A nanobody against a DUF2299 domain-containing protein from Sulfolobaceae

The nanobody covers a stretch of the target's strands, rich in hydrophobic and aromatic side chains, along with the more polar loops beside them. All structures and binding effects described here come from computation, and none has been measured.

Target sequence: MTLDQEITEWVKELGMKVEKLEGNNFFQIKVTPPLGGPSVAILRPKMEDTYYIFTIVVDIDVETQLKVLRQIMLDLMRMNVEFFLTPQGKPDKLHLARLVFADGLTKNQMLENLTLVKNAAYLAITWLKNGEDLQ

Starting nanobody sequence: QVKLEESGGGLVQAGGSLRLSCAASGSTFSIIDMGWFRQAPGKEREFVADIIFYNDSTYYADSVKGRFTIYRDNYKNTVYLQMNSLKPEDTAVYYCNAWVLSSRQYYWGQGTQVTVSS

Here is the predicted structure of the unmutated complex.
Amino acid sequence: MTLDQEITEWVKELGMKVEKLEGNNFFQIKVTPPLGGPSVAILRPKMEDTYYIFTIVVDIDVETQLKVLRQIMLDLMRMNVEFFLTPQGKPDKLHLARLVFADGLTKNQMLENLTLVKNAAYLAITWLKNGEDLQ
Amino acid sequence: QVKLEESGGGLVQAGGSLRLSCAASGSTFSIIDMGWFRQAPGKEREFVADIIFYNDSTYYADSVKGRFTIYRDNYKNTVYLQMNSLKPEDTAVYYCNAWVLSSRQYYWGQGTQVTVSS
Repeated sequence: MTLDQEITEWVKELGMKVEKLEGNNFFQIKVTPPLGGPSVAILRPKMEDTYYIFTIVVDIDVETQLKVLRQIMLDLMRMNVEFFLTPQGKPDKLHLARLVFADGLTKNQMLENLTLVKNAAYLAITWLKNGEDLQ
Repeated sequence: QVKLEESGGGLVQAGGSLRLSCAASGSTFSIIDMGWFRQAPGKEREFVADIIFYNDSTYYADSVKGRFTIYRDNYKNTVYLQMNSLKPEDTAVYYCNAWVLSSRQYYWGQGTQVTVSS
């Protein structure tokens, strides 16, 4: 059983919904917690790659949410996740990501990385909702 | 370290076409965003097009939408900019860049000149 297949079985064992994502990555799935919360994409770009990218994308509006976005980014700097904005011209997406190496990856480590990305997304979404009231 | 090399620039008549290429080399794992910018003499560098590798989402500046197409080769860490219906105002040095997740930074190429004559 490949690690791609093991990850798929592990998320199913945890009760998550699994959907295949369309795209050009060798392995790409979306996993959704059964009781709600943001879905996480798990990607391995090429067959020979020895890592996964765990990621969530959050919609943003830089023109109306700049102060809130600055606060989100400050808080994210204290968390163990990567973040960046796209597109480069006029950003409308905040990406939250973890680079997860395949060598020695366990079910518990997979879950820990999913949780880190999900918690970062939840923090961002919560700020975006509360920041609307303060604007 | 990541190096980016643009190619495909040159002189072309208005209404013509060019295809730019940007090849990434070095420590290129986890490239997730590559894009094109351009800079005409005396002007600020401006966004042209962007592609997100993990879902192939593309974005274009309004001035090039419908005329330019960005796409990538799945296996080569190479992005292309197909430029059709070129106008004199498209004349600029075109730069590519890449966001590499593992190094948390953008890398930039040296640029390639595109000149569109009337």

Residues are numbered sequentially along each chain, without an antibody numbering scheme. Every replacement is in the binder, and each variant is built on and compared with the working design, the best one so far.

1. Does F29W compromise binding? Yes, predicted binding is severely compromised. In CDR1, Phe29 rests against the target's Tyr51 and Phe101, whereas the tryptophan variant cannot be placed on the target with confidence. The double ring may be too bulky for this aromatic patch.

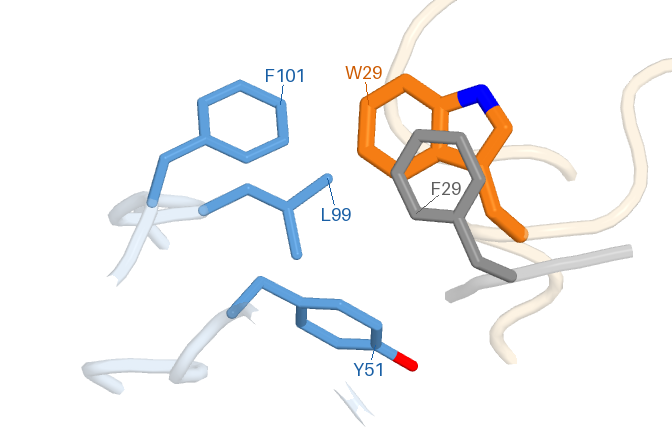
F29W beside target Tyr51, Leu99 and Phe101, with the old side chain in gray, the new one in orange and target residues in blue. These views use one predicted model apiece and draw its polar contacts as dashes; only those that persist from model to model count as bonds in the text.

2. Does S30N help or hurt? It hurts predicted binding badly. Ser30 of CDR1 makes a backbone hydrogen bond to target Tyr51 and lies against both that residue and Leu99. Asparagine leaves no reliable binding pose, perhaps because this spot has little room for a larger side chain.

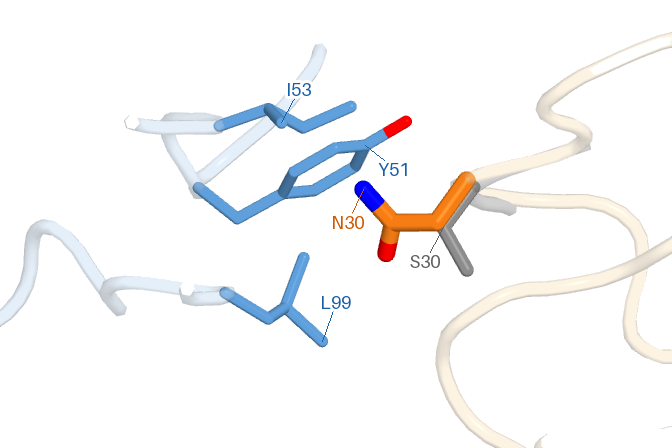
S30N, overlaid on the earlier design's pose, with target Tyr51, Ile53 and Leu99.

3. Is there any binding benefit from S30T? None; it is a predicted liability. Threonine still touches target Leu99 but loses serine's hydrogen bond and packing with Tyr51. Binder Asp56 and Leu101 also lose packing, on target Asn24 and Ala97 respectively. Even one added methyl group seems to crowd this position, so Ser30 stays.

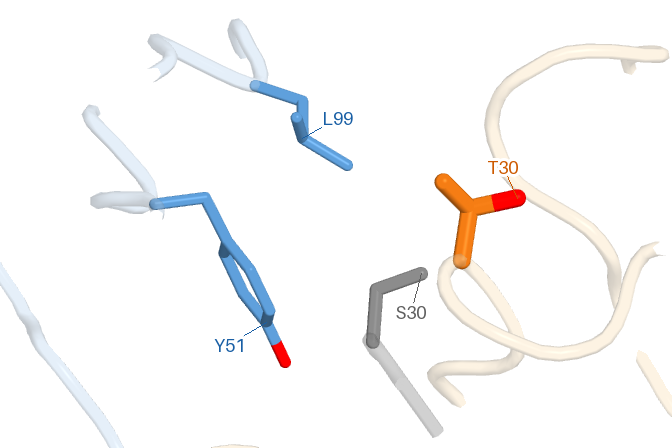
S30T with target Tyr51 and Leu99.

4. What does Y106N do to binding? It greatly impairs binding in the model. Tyr106 of CDR3 lies against Gln88 in a target loop, and with asparagine the complex has no dependable arrangement. A short amide probably cannot supply the broad surface that the ring offers the glutamine.

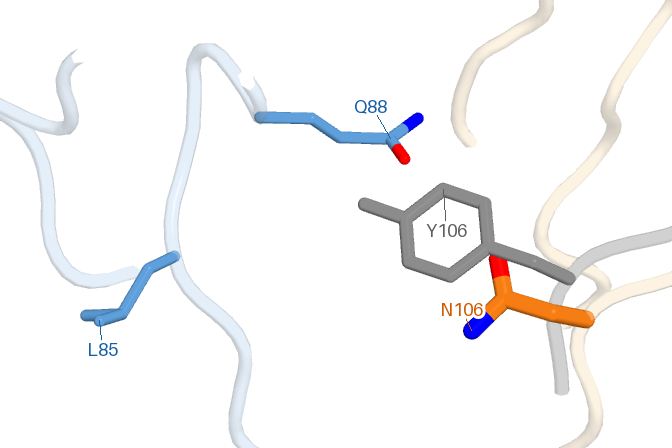
Y106N with target Leu85 and Gln88.

5. Does the D33H variant bind less or more avidly than the working design? More avidly, by prediction. Asp33 of CDR1 only grazes target Thr86 and Gln88, while histidine settles against both and reaches Phe84. Binder Leu101 gains contact with target Ile53, though binder Asp50 loses its packing on Pro87. A polar ring plausibly suits this boundary between aromatic and polar surface. D33H is carried forward.

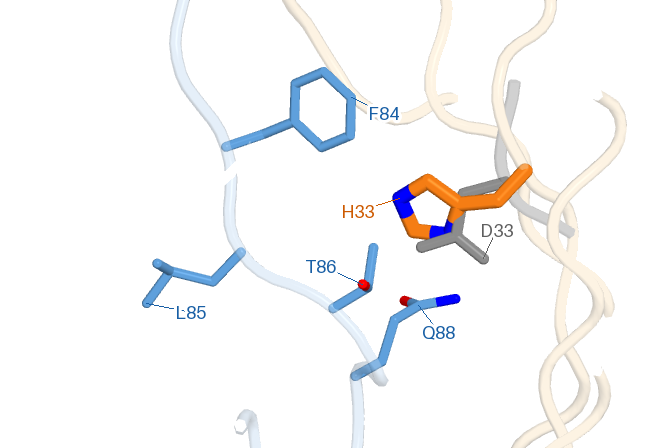
D33H with target Phe84, Leu85, Thr86 and Gln88.

6. Does V100I weaken or strengthen binding? It weakens predicted binding. Neither valine nor isoleucine at this CDR3 position touches the target consistently, and the only contact lost is binder Asp56's packing on target Asn24. The contacts do not really explain the result. Val100 stays.

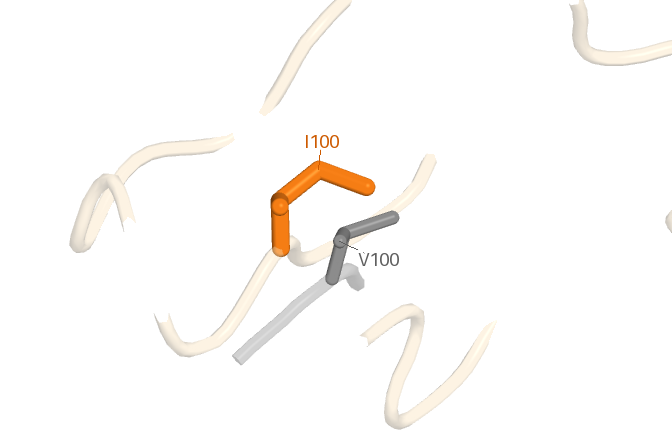
V100I, with no target residue near enough to be drawn.

7. Is binding compromised by R104D? Yes, the model says it is. Arg104 of CDR3 forms a salt bridge with target Glu82. Aspartate still touches the glutamate, but the bridge is gone and two negative charges now meet, which is the likely cost. Binder Leu101 also slips off target Phe84.

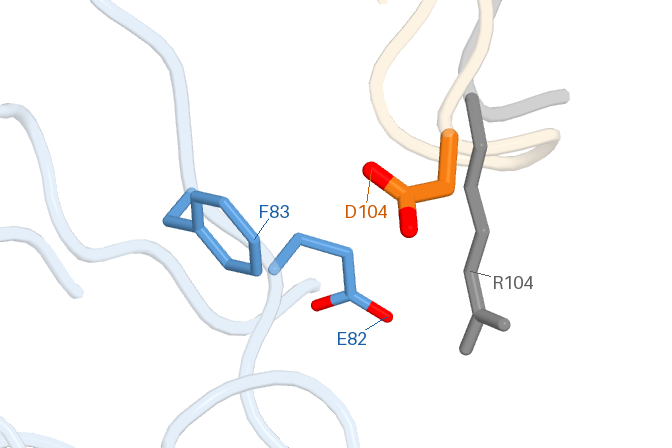
R104D with target Glu82 and Phe83.

8. Do I32M and R104K together help or hurt? They help predicted binding. In CDR1, Met32 keeps isoleucine's contact with target Phe84 and adds Ile53, as a longer, flexible hydrophobic chain might. Lys104 preserves the salt bridge to Glu82. Elsewhere, binder Phe53 gains a backbone hydrogen bond to target Asn25, Asp50 regains target Pro87, Tyr54 trades target His95 for Leu21, and Ser30 loses packing on target Tyr51. This variant alone cannot divide the credit, and both replacements are kept.

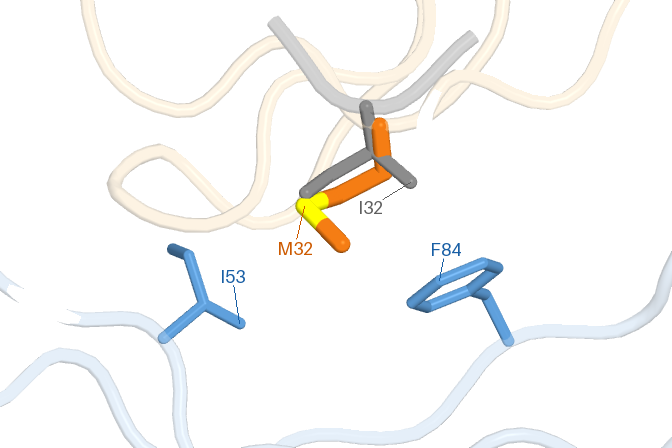
I32M with target Ile53 and Phe84.

9. Does Y54F bring any binding benefit? No benefit and no harm are predicted. Tyr54 of CDR2 now touches target Leu21, Ala41, Thr55 and Val57, while phenylalanine touches Leu43 instead. Both make a backbone hydrogen bond to Asn25. Binder Ser30, Phe53 and Asn74 each lose a hydrogen bond, with no evident net cost. The working design is unchanged.

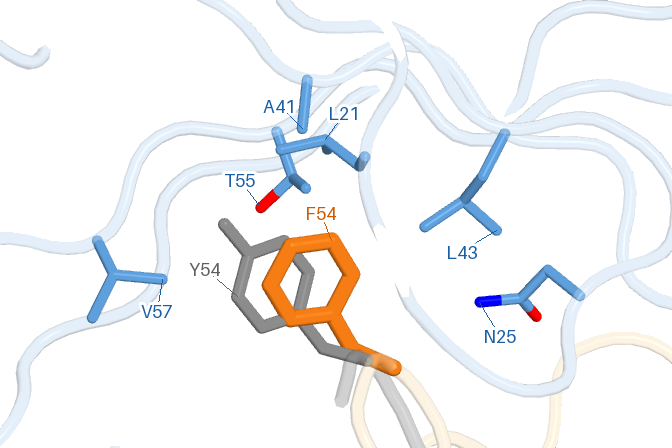
Y54F with target Leu21, Asn25, Ala41, Leu43, Thr55 and Val57.

10. What effect does Y54D have on binding? It enhances predicted binding. Aspartate gives up all of tyrosine's packing and retains only the backbone hydrogen bond to target Asn25, while binder His33 loses a hydrogen bond to Gln88. These losses do not explain a gain, though a large ring may be an awkward fit here. Y54D joins the working design.

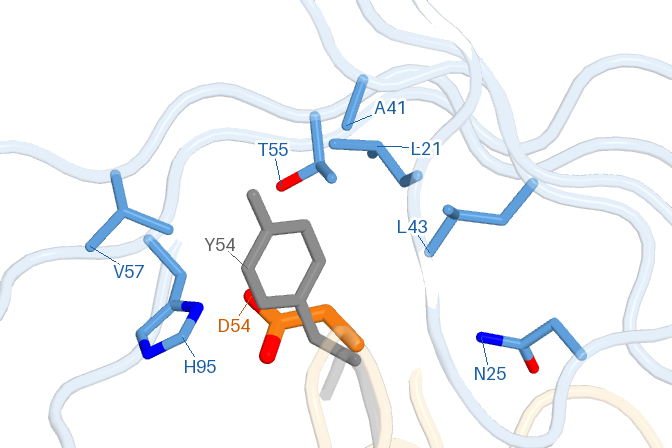
Y54D with target Leu21, Asn25, Leu43 and neighboring residues.

11. With D54L and Y59H, is the target bound less or more avidly? About equally, in the prediction. Leu54 keeps the backbone bond to target Asn25 and adds contact with Leu43. His59, also in CDR2, rests on target Pro87 as tyrosine does. Binder Asp50 loses packing and a hydrogen bond with Gln88. Position 54 seems not to need a negative charge, although the two replacements could offset each other. Neither is kept.

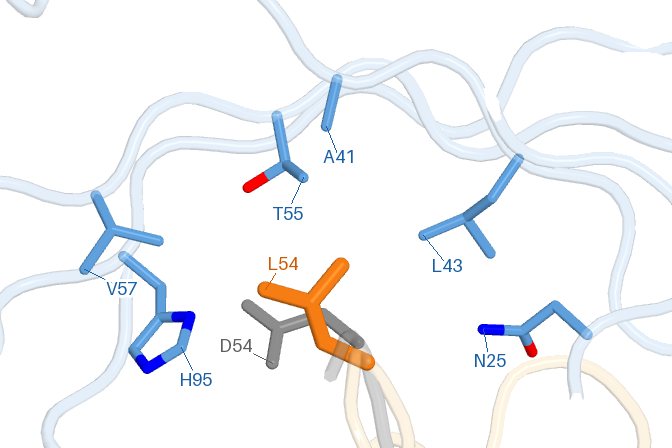
D54L with target Asn25, Leu43, His95 and neighboring residues.

12. Does K104R weaken or strengthen binding? Neither; predicted binding holds steady. Arginine and lysine both lie against target Glu82 and form a salt bridge with it. Since undoing R104K makes little difference here, the earlier paired gain probably comes mainly from I32M. Lys104 stays.

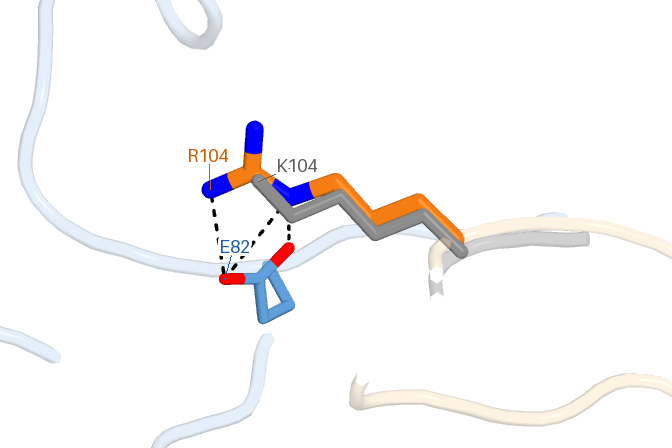
K104R with target Glu82.

13. Does S102T compromise binding? No, predicted binding is intact. Ser102 of CDR3 just brushes target Leu99, and threonine makes fuller contact, while binder Phe29 loses its contact with target Phe101. The two shifts may cancel, and serine is retained.

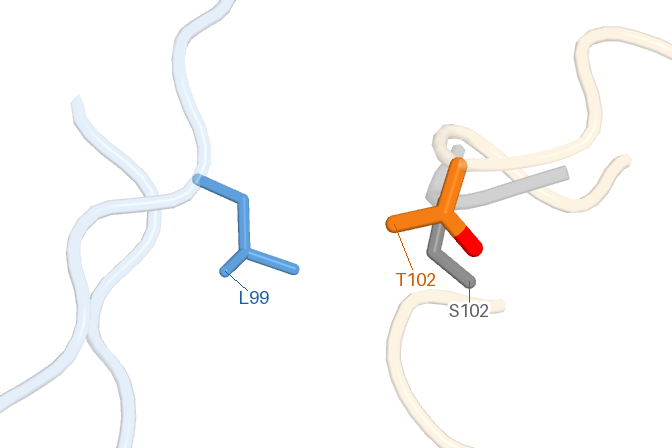
S102T with target Leu99.

14. Does F29Y help or hurt? Neither, according to the model. Tyrosine sits against target Tyr51, Leu99 and Phe101, just as phenylalanine now does. The patch appears to accept a single ring with or without a hydroxyl, in contrast to the tryptophan tried on the starting design. Phe29 stays.

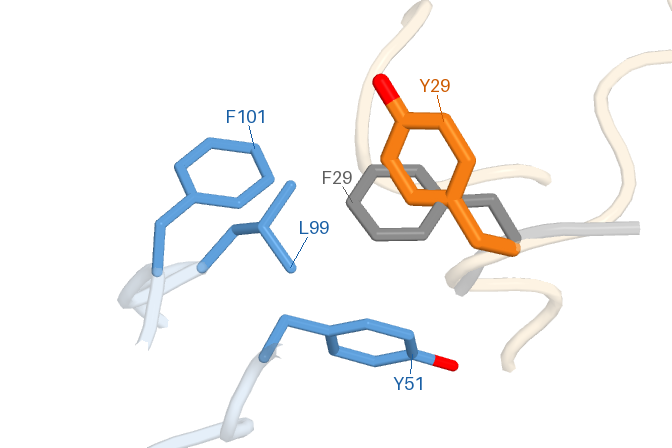
F29Y with target Tyr51, Leu99 and Phe101.

15. Is anything gained from S102R? The prediction shows neither gain nor harm. Arginine lies against target Leu99, which serine hardly reaches, but forms no salt bridge. As with threonine, extra contact here seems to count for little, and the replacement is not adopted.

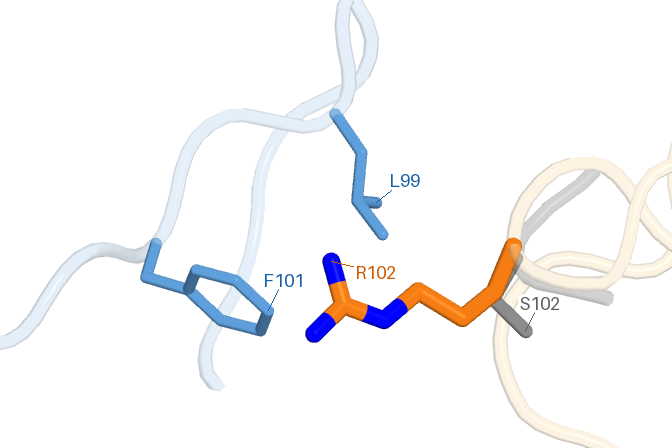
S102R with target Leu99 and Phe101.

16. What do H33F and W99L together do to binding? They impair predicted binding. Phe33 touches target Phe84, Thr86 and Gln88 as histidine does, and Leu99 in the binder's CDR3 keeps tryptophan's contact with Phe84. Binder Tyr106, however, loses its hold on Gln88. The cause could be the missing polarity at position 33, the smaller surface at 99, or both. Neither replacement is kept.

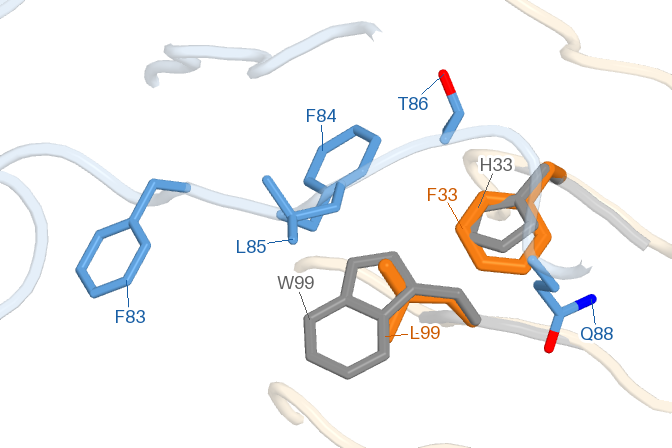
H33F and W99L with target Phe84, Thr86, Gln88 and neighboring residues.

17. Does the K104Q variant bind less or more avidly than the working design? It is expected to bind about as avidly. Glutamine remains against target Glu82 without lysine's salt bridge. The bridge therefore looks dispensable, and aspartate's earlier penalty more likely reflects its negative charge or short reach. Lysine stays.

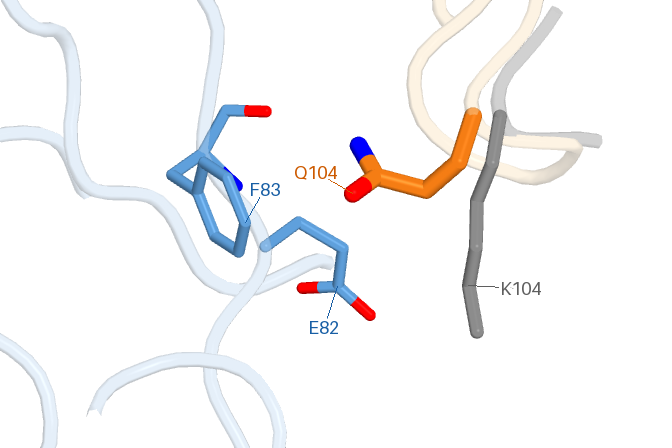
K104Q with target Glu82 and Phe83.

The best design overall carries I32M, D33H, Y54D and R104K. It is predicted to bind far better than the starting nanobody, and its interface is modelled with confidence.

Final nanobody sequence: QVKLEESGGGLVQAGGSLRLSCAASGSTFSIMHMGWFRQAPGKEREFVADIIFDNDSTYYADSVKGRFTIYRDNYKNTVYLQMNSLKPEDTAVYYCNAWVLSSKQYYWGQGTQVTVSS

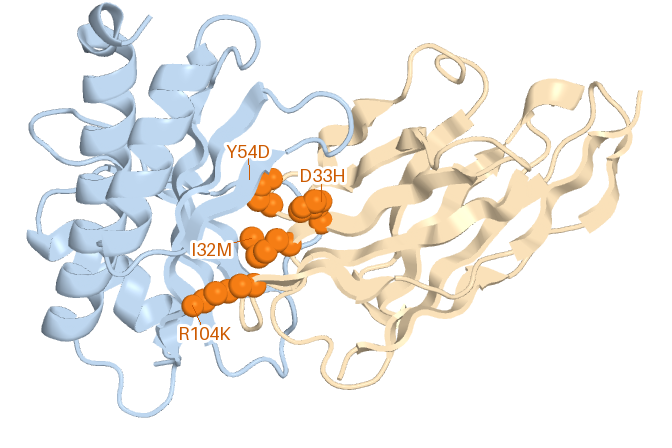
The whole final complex, with the target in pale blue, the binder in pale orange and the side chains that differ from the start as orange spheres.

What does this target want from a binder? On its strands, the predictions favor hydrophobic side chains of fitting size. Binder position 29 suits phenylalanine or tyrosine against target Tyr51, Leu99 and Phe101, with a small serine next door at 30. Target Phe84 is covered by binder Met32, His33, Trp99 and Leu101, with the methionine also reaching target Ile53.

At the target's loops, the predictions favor a mix of rings and hydrogen-bonding groups. Target Gln88 is surrounded by binder His33, Phe37, Phe47 and Tyr106 and hydrogen-bonds with binder Asp50 and Asn97, although only positions 33 and 106 among these are probed. Target Asn25 is held through backbone hydrogen bonds with binder positions 53 and 54, and the latter does better with aspartate, or possibly leucine, than with an aromatic ring. Opposite target Glu82, position 104 accepts lysine, arginine or glutamine, and position 102 is similarly tolerant.

The predictions disfavor tryptophan at binder position 29, asparagine or threonine at 30, isoleucine at 100, aspartate at 104, asparagine at 106, and H33F combined with W99L. Across these variants, they favor fitting size and compatible charge over simply adding contacts.